Substitutions in a minibinder against a gammaproteobacterial porin domain-containing protein

The target sequence: MKQQRILPLSTTLLAGLTALPAHAELEVTPYGSLRIQTEAVFVDQAQPGEDDSYTGLRDAYSRLGVTANYNDFEHFDISATVEFPINSARLRAEDPTFFHELYKEDNNSMPRVADITVSNDRYGSLRVGTQWLAYYNTVAYPLDFFSSFYSGYATQASFRRDAITYTTPSMGGLTATISGVDLTDEQGTSYLDTIQYALSYAVNDDLAFGIGYQDSEQDSAKHADQAGISAAWAPGNWRFAAKVEQLLTNNNTVQDDDPLTYNLMGSYSWAKYTLRAMVAHGEETDEGDAFFQGDSAQIGLDYRHTENLKFFAEYFYEELGYAIYTPNSDSFNPLAGYHAESDGQVLTVGMRFDF

The starting binder, 90 residues long: SSRKYSPAFNKIVEKNKKIIRDEVRTKEDILEFMKIVMRDLEGFGIRSGIALLFHVRDEVVEVLGGDDDLMKYFSKLLKELIEFIPWQNR

Computed backbone of the complex, before any changes:
Amino acid sequence: MKQQRILPLSTTLLAGLTALPAHAELEVTPYGSLRIQTEAVFVDQAQPGEDDSYTGLRDAYSRLGVTANYNDFEHFDISATVEFPINSARLRAEDPTFFHELYKEDNNSMPRVADITVSNDRYGSLRVGTQWLAYYNTVAYPLDFFSSFYSGYATQASFRRDAITYTTPSMGGLTATISGVDLTDEQGTSYLDTIQYALSYAVNDDLAFGIGYQDSEQDSAKHADQAGISAAWAPGNWRFAAKVEQLLTNNNTVQDDDPLTYNLMGSYSWAKYTLRAMVAHGEETDEGDAFFQGDSAQIGLDYRHTENLKFFAEYFYEELGYAIYTPNSDSFNPLAGYHAESDGQVLTVGMRFDF
Amino acid sequence: SSRKYSPAFNKIVEKNKKIIRDEVRTKEDILEFMKIVMRDLEGFGIRSGIALLFHVRDEVVEVLGGDDDLMKYFSKLLKELIEFIPWQNR
């Protein structure tokens, strides 16, 4: 047996491997969030010949990712994140969402996030790549706290796209952001066609406000201009949040009609529980009812079993039930399960496991 | 009838309809077109996204409805898309 000769060599290799982590300030952290629910869906007026109820299993935006951090590189911190969606409810290795024909090539939706950020405390940060956008982070995120697949907040803005984003350092709680966003479907990148501006003001640990504005080319076919404000207030075990957004229609030939959307959310936490409720309203326009018109309401109860595992139960109501689906038998019309003339309700029970 | 669509939504609908009428003839054309639709959905919530899909399907039926093989392929991709519609807020 050659244990004595192996020991000196093993000690040298171990010392070398130990020195590599201490020498390189690179940290690589894989992560994930498994989000799955069972749901019971009810529509008030099903299409003729279709079911008015459904129960089933649904993925609630599960994801897997990796973050790499290289801190204190010449006075800057560098980070990179790549994150992919997964479908936990299908449970088929041979047919995961990553290999669907629509999702197997590079497109903006196939990684959820793919960005690099360079930052320091003096100069702020610069982020490049597919990222959560400045308008979303400032106006919509303060209300994006429900656990299920269903969302009761009304917004028109894109949330994740390829962008170049600069964010100032915090100055007394005030942060300003400017972003060039690529919302085109064309080959190549057009970061100047859509500009987002955001201001965030953290008054204290419990109170924050946000303002966002999106300036888009009128003929880009993605978005009109948008403005939005948000507020969040977390006194004690309570949390309240509200937003108002306005879609600024740049080429309205029918009527000068700039619809508003509203959300109001409240929550209360005790022990391991959080009870949360939200209502939303979108103004009707002469242009149609497709853009968050009407009312929605959502109530949820979270139970945080551990820091990594939460269970939830939620109720979701949506006027004109576009988000609410029942299965249909027509293989040539998969849209027949959406009941556009009907209100809908969903009960969900699910879990979220973060690692 | 008081229901109307915003100018932004209508422009996206008309853009997609024009692509269908002018450029969509083969399975490869359908795949490339549906990737455009998928990207457009990222700019809308699920209410607006589903409404767009109804308009898209109606136009595809109008243009390609006489070809069962193409309609079957389109419907397969449409099913993949609605199972994984990106929610704007998620």
């Amino acid at each position: 047996m050659k244990q004595q000769r192996i020991l000196p060599l093993s000690t040298t290799l171990l010392a070398g491997l130990t020195a590599l982590p201490a020498h390189a300030e690179l940290e690589v952290t894989p992560y994930g969030s498994l989000r799955i629910q069972t749901e019971a869906v009810f529509v008030d007026q099903a299409q003729p010949g279709e079911d008015d109820s459904y129960t089933g299993l649904r993925d609630a935006y599960s994801r897997l990712g990796v973050t790499a951090n290289y801190n204190d590189f010449e006075h800057f911190d560098i980070s990179a994140t790549v994150e992919f969606p997964i479908n936990s409810a299908r449970l088929r290795a041979e047919d995961p969402t990553f290999f669907h024909e629509l999702y197997k090539e590079d497109n903006n939706s196939m990684p959820r996030v793919a960005d690099i950020t360079v930052s320091n405390d003096r100069y702020g940060s610069l982020r490049v790549g597919t990222q959560w956008l400045a308008y979303y982070n400032t106006v919509a995120y303060p209300l994006d706290f429900f656990s299920s697949f269903y969302s009761g907040y009304a917004t028109q803005a894109s949330f994740r796209r390829d962008a170049i984003t600069y964010t100032t350092p915090s100055m007394g709680g005030l942060t300003a952001t400017i972003s060039g966003v690529d919302l085109t479907d064309e080959q190549g990148t057009s970061y100047l066609d859509t500009i987002q501006y955001a201001l965030s003001y953290a008054v204290n640990d419990d109170l924050a406000f946000g303002i966002g504005y999106q300036d888009s080319e009128q003929d880009s076919a993605k978005h009109a201009d948008q403005a939005g404000i948000s507020a969040a207030w977390a006194p004690g075990n309570w949390r309240f949040a509200a937003k108002v957004e306005q879609l600024l229609t740049n080429n309205n030939t029918v009527q000068d009609d700039d619809p508003l959307t509203y959300n109001l959310m409240g929550s209360y936490s005790w022990a391991k529980y959080t009870l949360r409720a939200m209502v939303a309203h979108g103004e009707e326009t002469d242009e149609g009812d497709a853009f968050f018109q009407g009312d929605s309401a959502q109530i949820g109860l979270d139970y945080r079993h551990t820091e990594n595992l939460k269970f939830f139960a939620e109720y979701f109501y949506e006027e004109l039930g576009y988000a609410i689906y029942t299965p249909n038998s027509d293989s040539f019309n998969p849209l027949a399960g959406y009941h556009a003339e009907s209100d809908g309700q969903v009960l969900t029970v699910g879990m979220r496991f973060d690692f | 009838s008081s229901r109307k669509y915003s100018p932004a939504f209508n422009k996206i609908v008309e853009k997609n309809k024009k692509i269908i009428r002018d450029e969509v003839r083969t399975k490869e054309d359908i795949l490339e077109f549906m990737k455009i639709v998928m990207r457009d959905l990222e700019g809308f919530g699920i209410r607006s996204g589903i409404a767009l899909l109804f308009h898209v399907r109606d136009e595809v039926v109008e243009v390609l409805g006489g070809d069962d093989d193409l309609m079957k392929y389109f419907s397969k991709l449409l099913k993949e898309l609605i199972e994984f519609i990106p929610w704007q807020n998620r």

No binding measurements enter this account; every structure and outcome is a prediction.

The site consisted mostly of target loops. Binder helices 3 and 4 lay against a hydrophobic surface formed by target Y322, F332, P334, L335 and Y338, while helices 2 and 4 met target H100 to Y103. The binder's N-terminal loop ran beside the acidic target stretch D286 to D289, and its C-terminal R90 paired with target D144. Each round modified the working design, the best obtained up to that point, and was compared with it.

1. G45T/L70K altered a binder loop glycine that grazed target T155 and a helix 4 leucine with no consistent target contact. According to the prediction, the pair made the binder worse at holding the target. The variant could not be placed reliably, so its contacts remained unknown. Threonine may have restricted the loop, or lysine disturbed the binder's own packing.

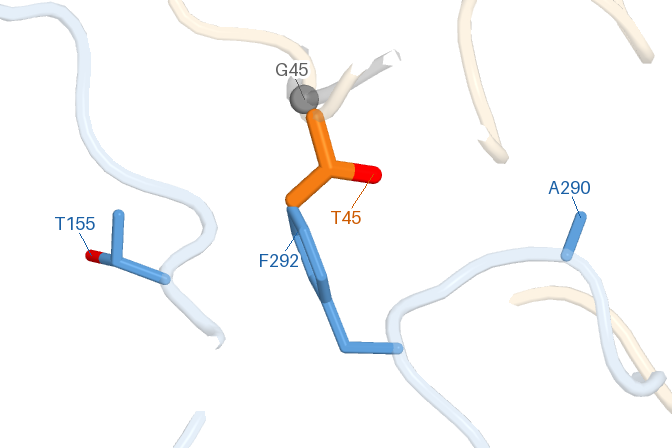
G45T overlaid on the earlier pose near target T155, A290 and F292, with the old residue gray, the new one orange and target residues blue. Dashes in these pictures mark polar contacts in a single prediction; the text follows the consensus of the predictions, so the two can differ.

2. K4N/L77V/I82Y changed binder K4, which rested on target D286, and two helix 4 residues: L77, against target E101 and L102, and I82, against target P334 and Y338. The modelled effect on binding was a probable impairment. No dependable pose emerged. Lost charge beside the acidic loop or resized hydrophobic side chains could each have contributed.

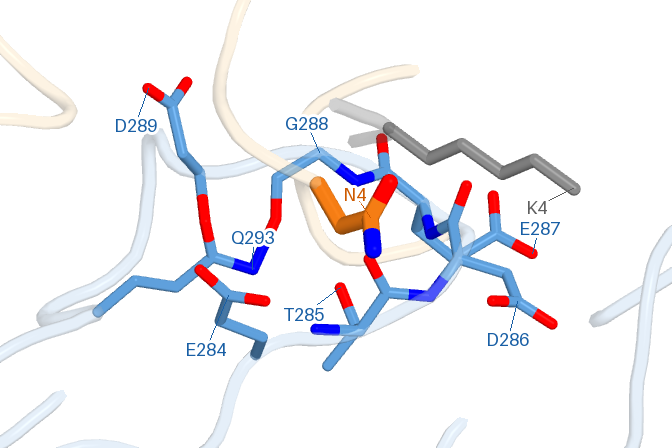
K4N overlaid on the earlier pose, beside target D286, E287, G288 and D289.

3. S2A/I85K/N89G replaced binder S2 and I85, neither in steady contact, and N89 of helix 4, which leaned on target F159. The computed verdict was a loss. The binding geometry was uncertain, although glycine might have frayed the end of the helix.

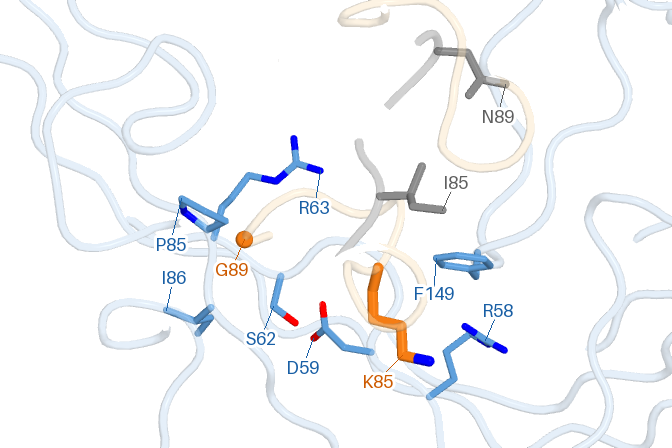
N89G and I85K overlaid on the earlier pose, near target R58, R63, P85 and F149.

4. M38A/R39K fell in binder helix 2, where M38 contacted target L102 and Y103, and R39 only brushed target D106, R161, D185 and K222. In summary, the prediction was a setback. New contacts could not be assigned, but alanine plausibly gave up the hydrophobic reach of methionine.

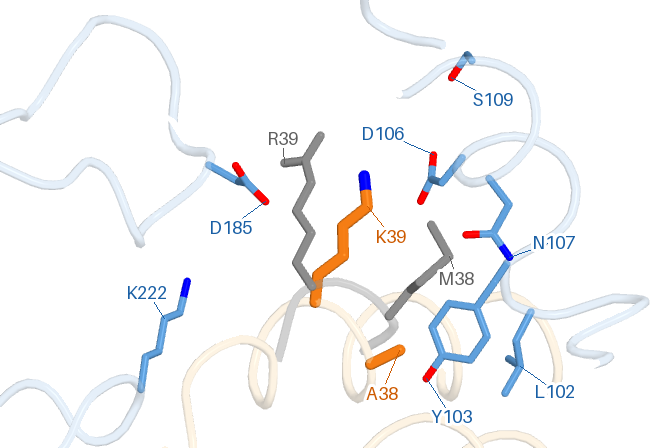
R39K and M38A with target L102, Y103, D185 and K222.

5. K4R/F44M/K72E changed binder K4, on target D286; the loop residue F44, just within reach of target K222; and K72 of helix 4, on target F332. What these substitutions did was lower the predicted affinity. Without a trustworthy pose, the contacts offered no explanation.

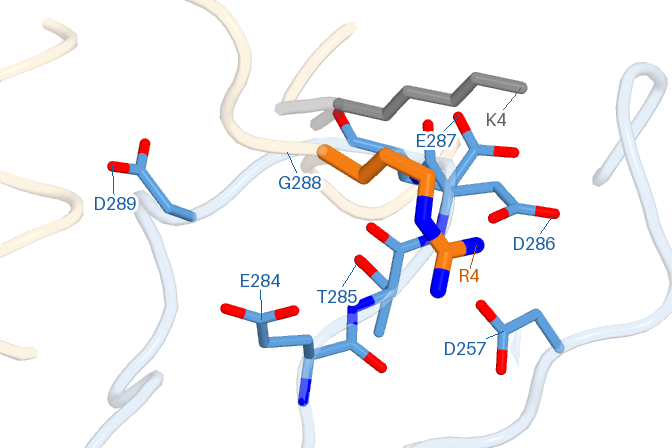
K4R overlaid on the earlier pose, near target D257, D286, E287 and D289.

6. R39K/K72L combined a change at the lightly engaged binder R39 with another replacement of the lysine lying on target F332. This variant's computed binding was weaker than that of the working design, still the starting sequence. Its placement was again unresolved. Both replacements of K72 had accompanied losses, as had R39K twice, but neither position was tested alone.

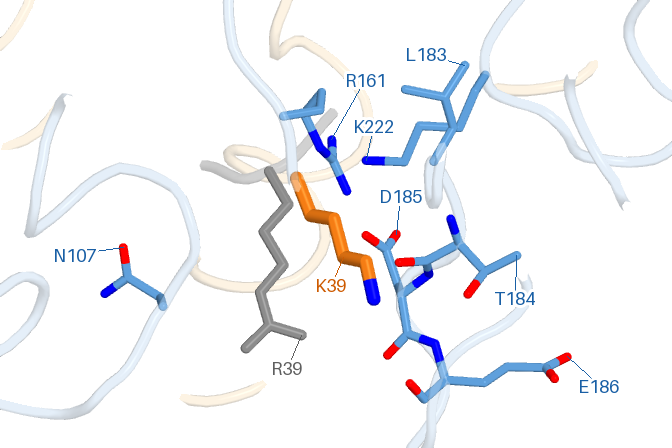
R39K overlaid on the earlier pose, near target R161, D185 and K222.

7. S48Q/R57Y/P86F involved binder helices 3 and 4. S48 skimmed target Q156, A290 and F292; R57 hydrogen-bonded to target N333 and the F332 backbone and touched L335; P86 had no stable partner. According to the prediction, the binder became better at holding the target, and this variant became the working design. In a shifted pose, Q48 hydrogen-bonded to the backbone of target A221, Y57 lay against target N333 and L335 without the former hydrogen bonds, and F86 reached target F149, A323 and Y325. Phenylalanine probably suited this aromatic patch, and removing proline may have steadied the helix, although the three effects were not separated.

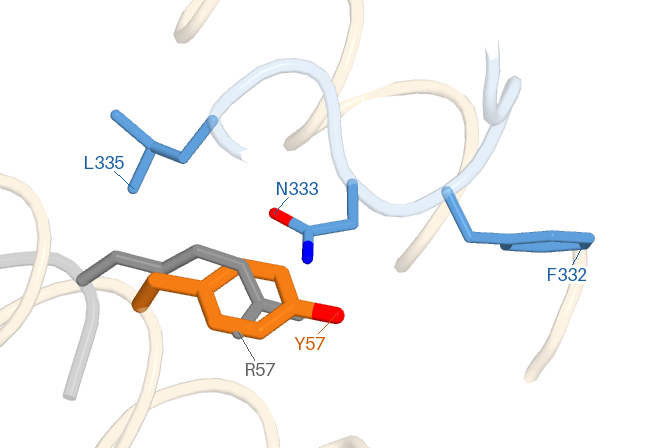
R57Y with target F332, N333 and L335.

8. A8E/E42K changed binder A8, in helix 1 against target A221, and the loop residue E42, which formed a salt bridge with target R161 and a backbone hydrogen bond with target K222. The modelled effect was a probable impairment. E8 touched target S220 and A221, while K42 kept the backbone bond but paired with target D185. The new salt bridge may have been a poor exchange for the old, or glutamate unwelcome near target D219.

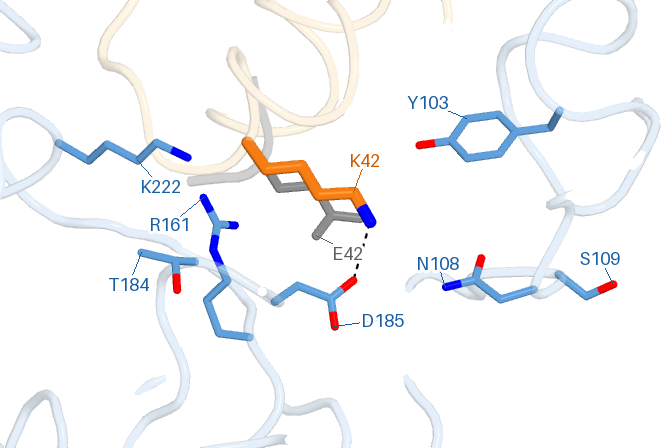
E42K with target S109, R161, D185 and K222.

9. F54Q/W87E replaced two binder aromatics: F54 of helix 3, on target L335, and W87 of helix 4, on target P85, F99, M110 and R112, with a backbone hydrogen bond to target R160. The computed verdict was a large gain, and both substitutions were carried forward. Q54 still met target L335. E87 retained the target P85, R112 and R160 contacts and added a salt bridge to R112, suggesting that complementary charge served better here than bulk. Elsewhere, binder K4 gained contact with target V254 and a backbone-to-backbone bond with target G288. Neither substitution could be credited alone.

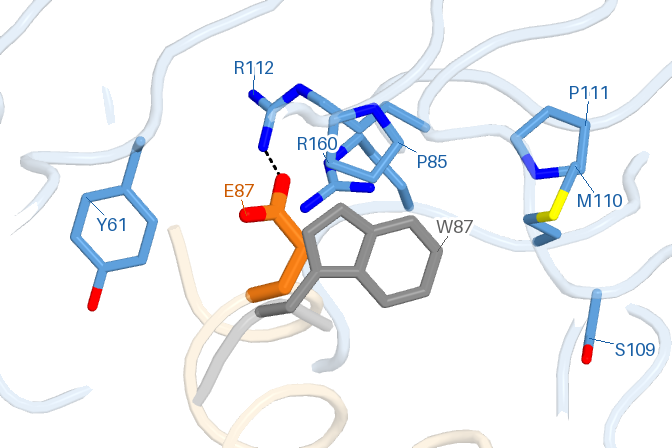
W87E with target P85, M110, R112 and R160.

10. K4Y/R39V changed binder K4, now engaging target V254, D286 and G288, and R39, whose backbone bonded to target K222. The prediction amounted to a large setback. V39 preserved its bond, whereas Y4 barely reached target D286 to G288, and binder R3 lost contact with G288. A loosened N-terminal loop was a likely cause, though valine, a poor helix former, may have contributed.

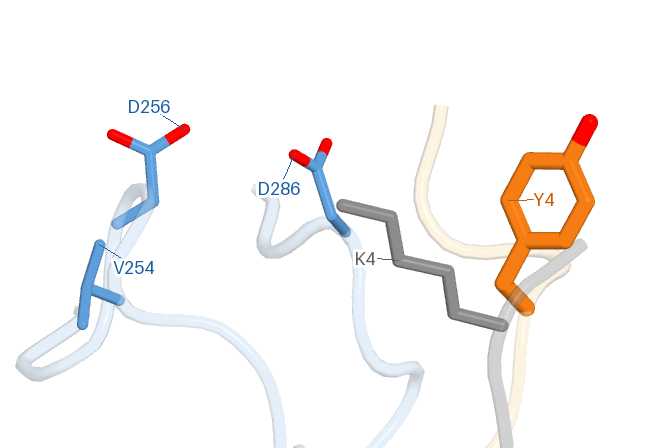
K4Y with target V254, D256 and D286.

11. Y5F/S75A/E87F altered binder Y5, on target G288; S75 of helix 4, hydrogen-bonded to the backbone of target F332; and E87, paired with target R112. What the set did was lower the expected affinity sharply. F5 moved to target E287, A75 touched F332 without the hydrogen bond, and binder F87 left R112 for target Y61 and F149. The new aromatic contacts apparently did not repay the lost polar ones.

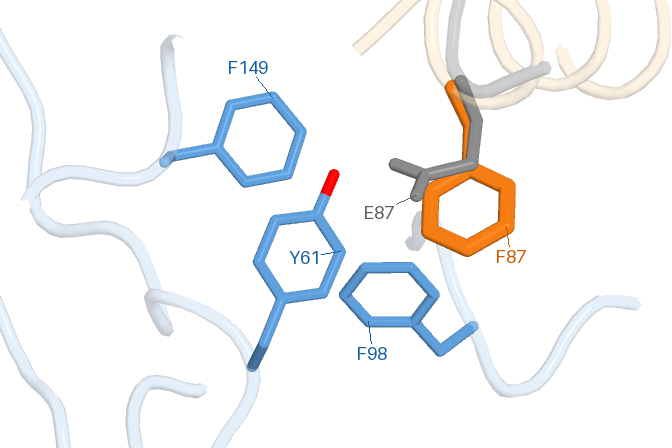
E87F with the old binder overlaid on the new pose, near target Y61, F98 and F149.

12. Y5H/A8L/E42T changed binder Y5 and A8, on target G288 and A221 respectively, and E42, which bonded to target S109, R161 and K222. This variant's predicted binding was far weaker than that of the working design. H5 and T42 made only marginal contacts, and L8 shifted to target D219 and S220. As in round 8, enlarging A8 coincided with losing the R161 salt bridge, so either could have been responsible, as could the disengaged H5.

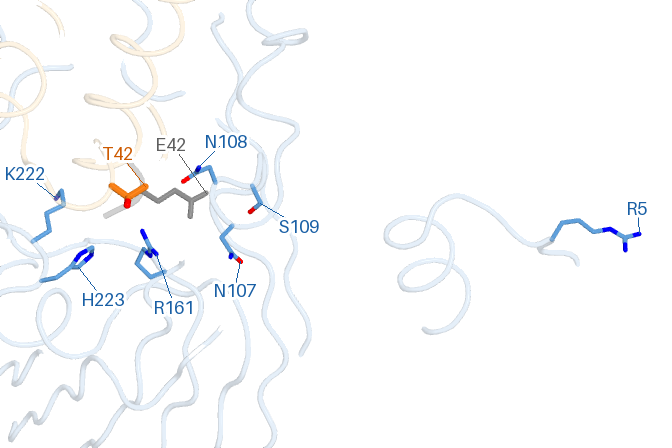
E42T with target S109, R161, K222 and H223.

13. K4Y/R47E/Y73R again replaced the binder lysine on target V254, D286 and G288. It also changed R47 of helix 3, which touched target Y322 and bonded to the F291 and G321 backbones, and Y73 of helix 4, which lay against and bonded to target E101. According to the prediction, the binder held the target less well. Y4 retained only V254, E47 retained only Y322, and R73 formed a salt bridge with E101. Glutamate cannot donate hydrogen bonds to backbone carbonyls as arginine does, which may explain part of the loss.

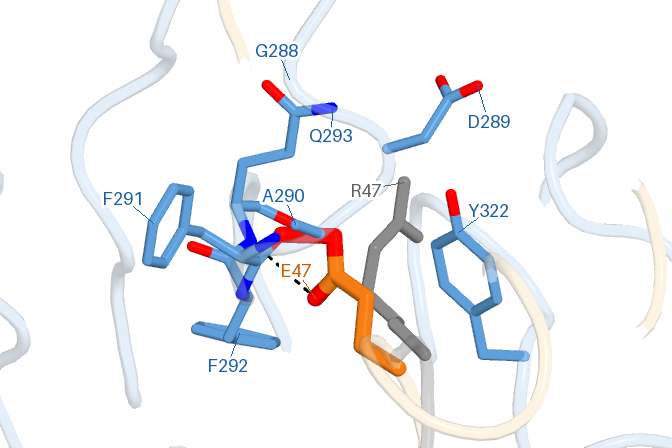
R47E with target D289, F291, F292 and Y322.

14. Y73H/E80N/E87N lay within binder helix 4. Y73 engaged target E101, E80 touched target H100 and bonded to the E101 and L102 backbones, and E87 paired with target R112. The modelled effect was a probable impairment, and a large one. H73 and N80 scarcely reached the target, while binder N87 kept its backbone bond to R160 but offered R112 only a hydrogen bond. Shorter, largely uncharged side chains seemed to weaken several attachments at once.

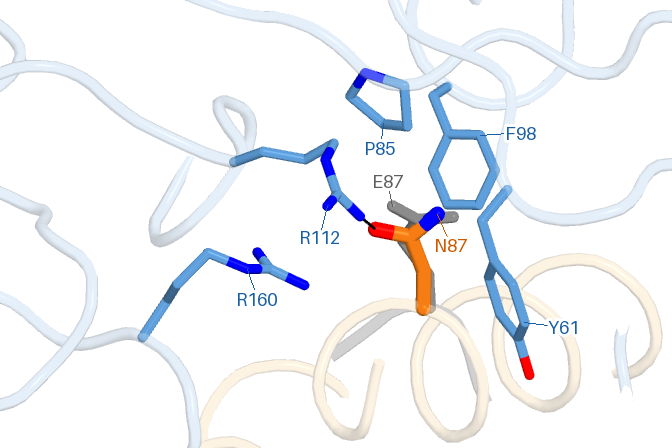
E87N with target P85, R112 and R160.

The best design overall came from round 9 and carried S48Q/F54Q/R57Y/P86F/W87E. It was predicted to bind far better than the start, with a confidently modelled interface.

Its sequence: SSRKYSPAFNKIVEKNKKIIRDEVRTKEDILEFMKIVMRDLEGFGIRQGIALLQHVYDEVVEVLGGDDDLMKYFSKLLKELIEFIFEQNR

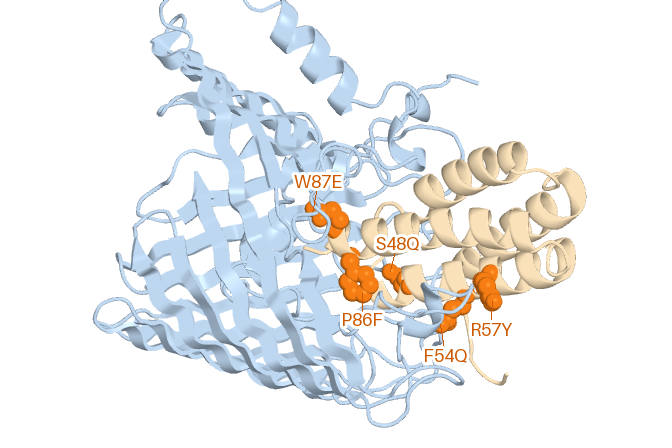
The whole final complex, with the target pale blue, the binder pale orange and side chains that differ from the start as orange spheres.

The predictions favored a hydrophobic contact surface supported by specific polar attachments, although substitutions always came in groups and individual preferences remain inferences. Binder I46, I50, L53, Y57, L78 and I82 covered the target surface around Y322, P334, L335 and Y338, and an aromatic at binder position 86 extended this to target F149 and Y325. Binder M38 and L81 supplied nonpolar contact with target L102. Glutamine served as a hydrogen-bonding residue at binder position 48 and was accommodated at 54.

Among the polar attachments, the models favored glutamate at binder positions 42 and 87, facing target R161 and R112, and at 80, facing the backbone of target E101 and L102. They also favored binder K4 and Y5 along the acidic target loop, a small residue at 8, arginine at 47, and hydroxyl groups at 73 and 75. The changes to avoid, on these predictions, were shortening, neutralizing or reversing those glutamates, placing an aromatic at 4 or 87, and removing side chains that hydrogen-bonded to the target's loop backbones.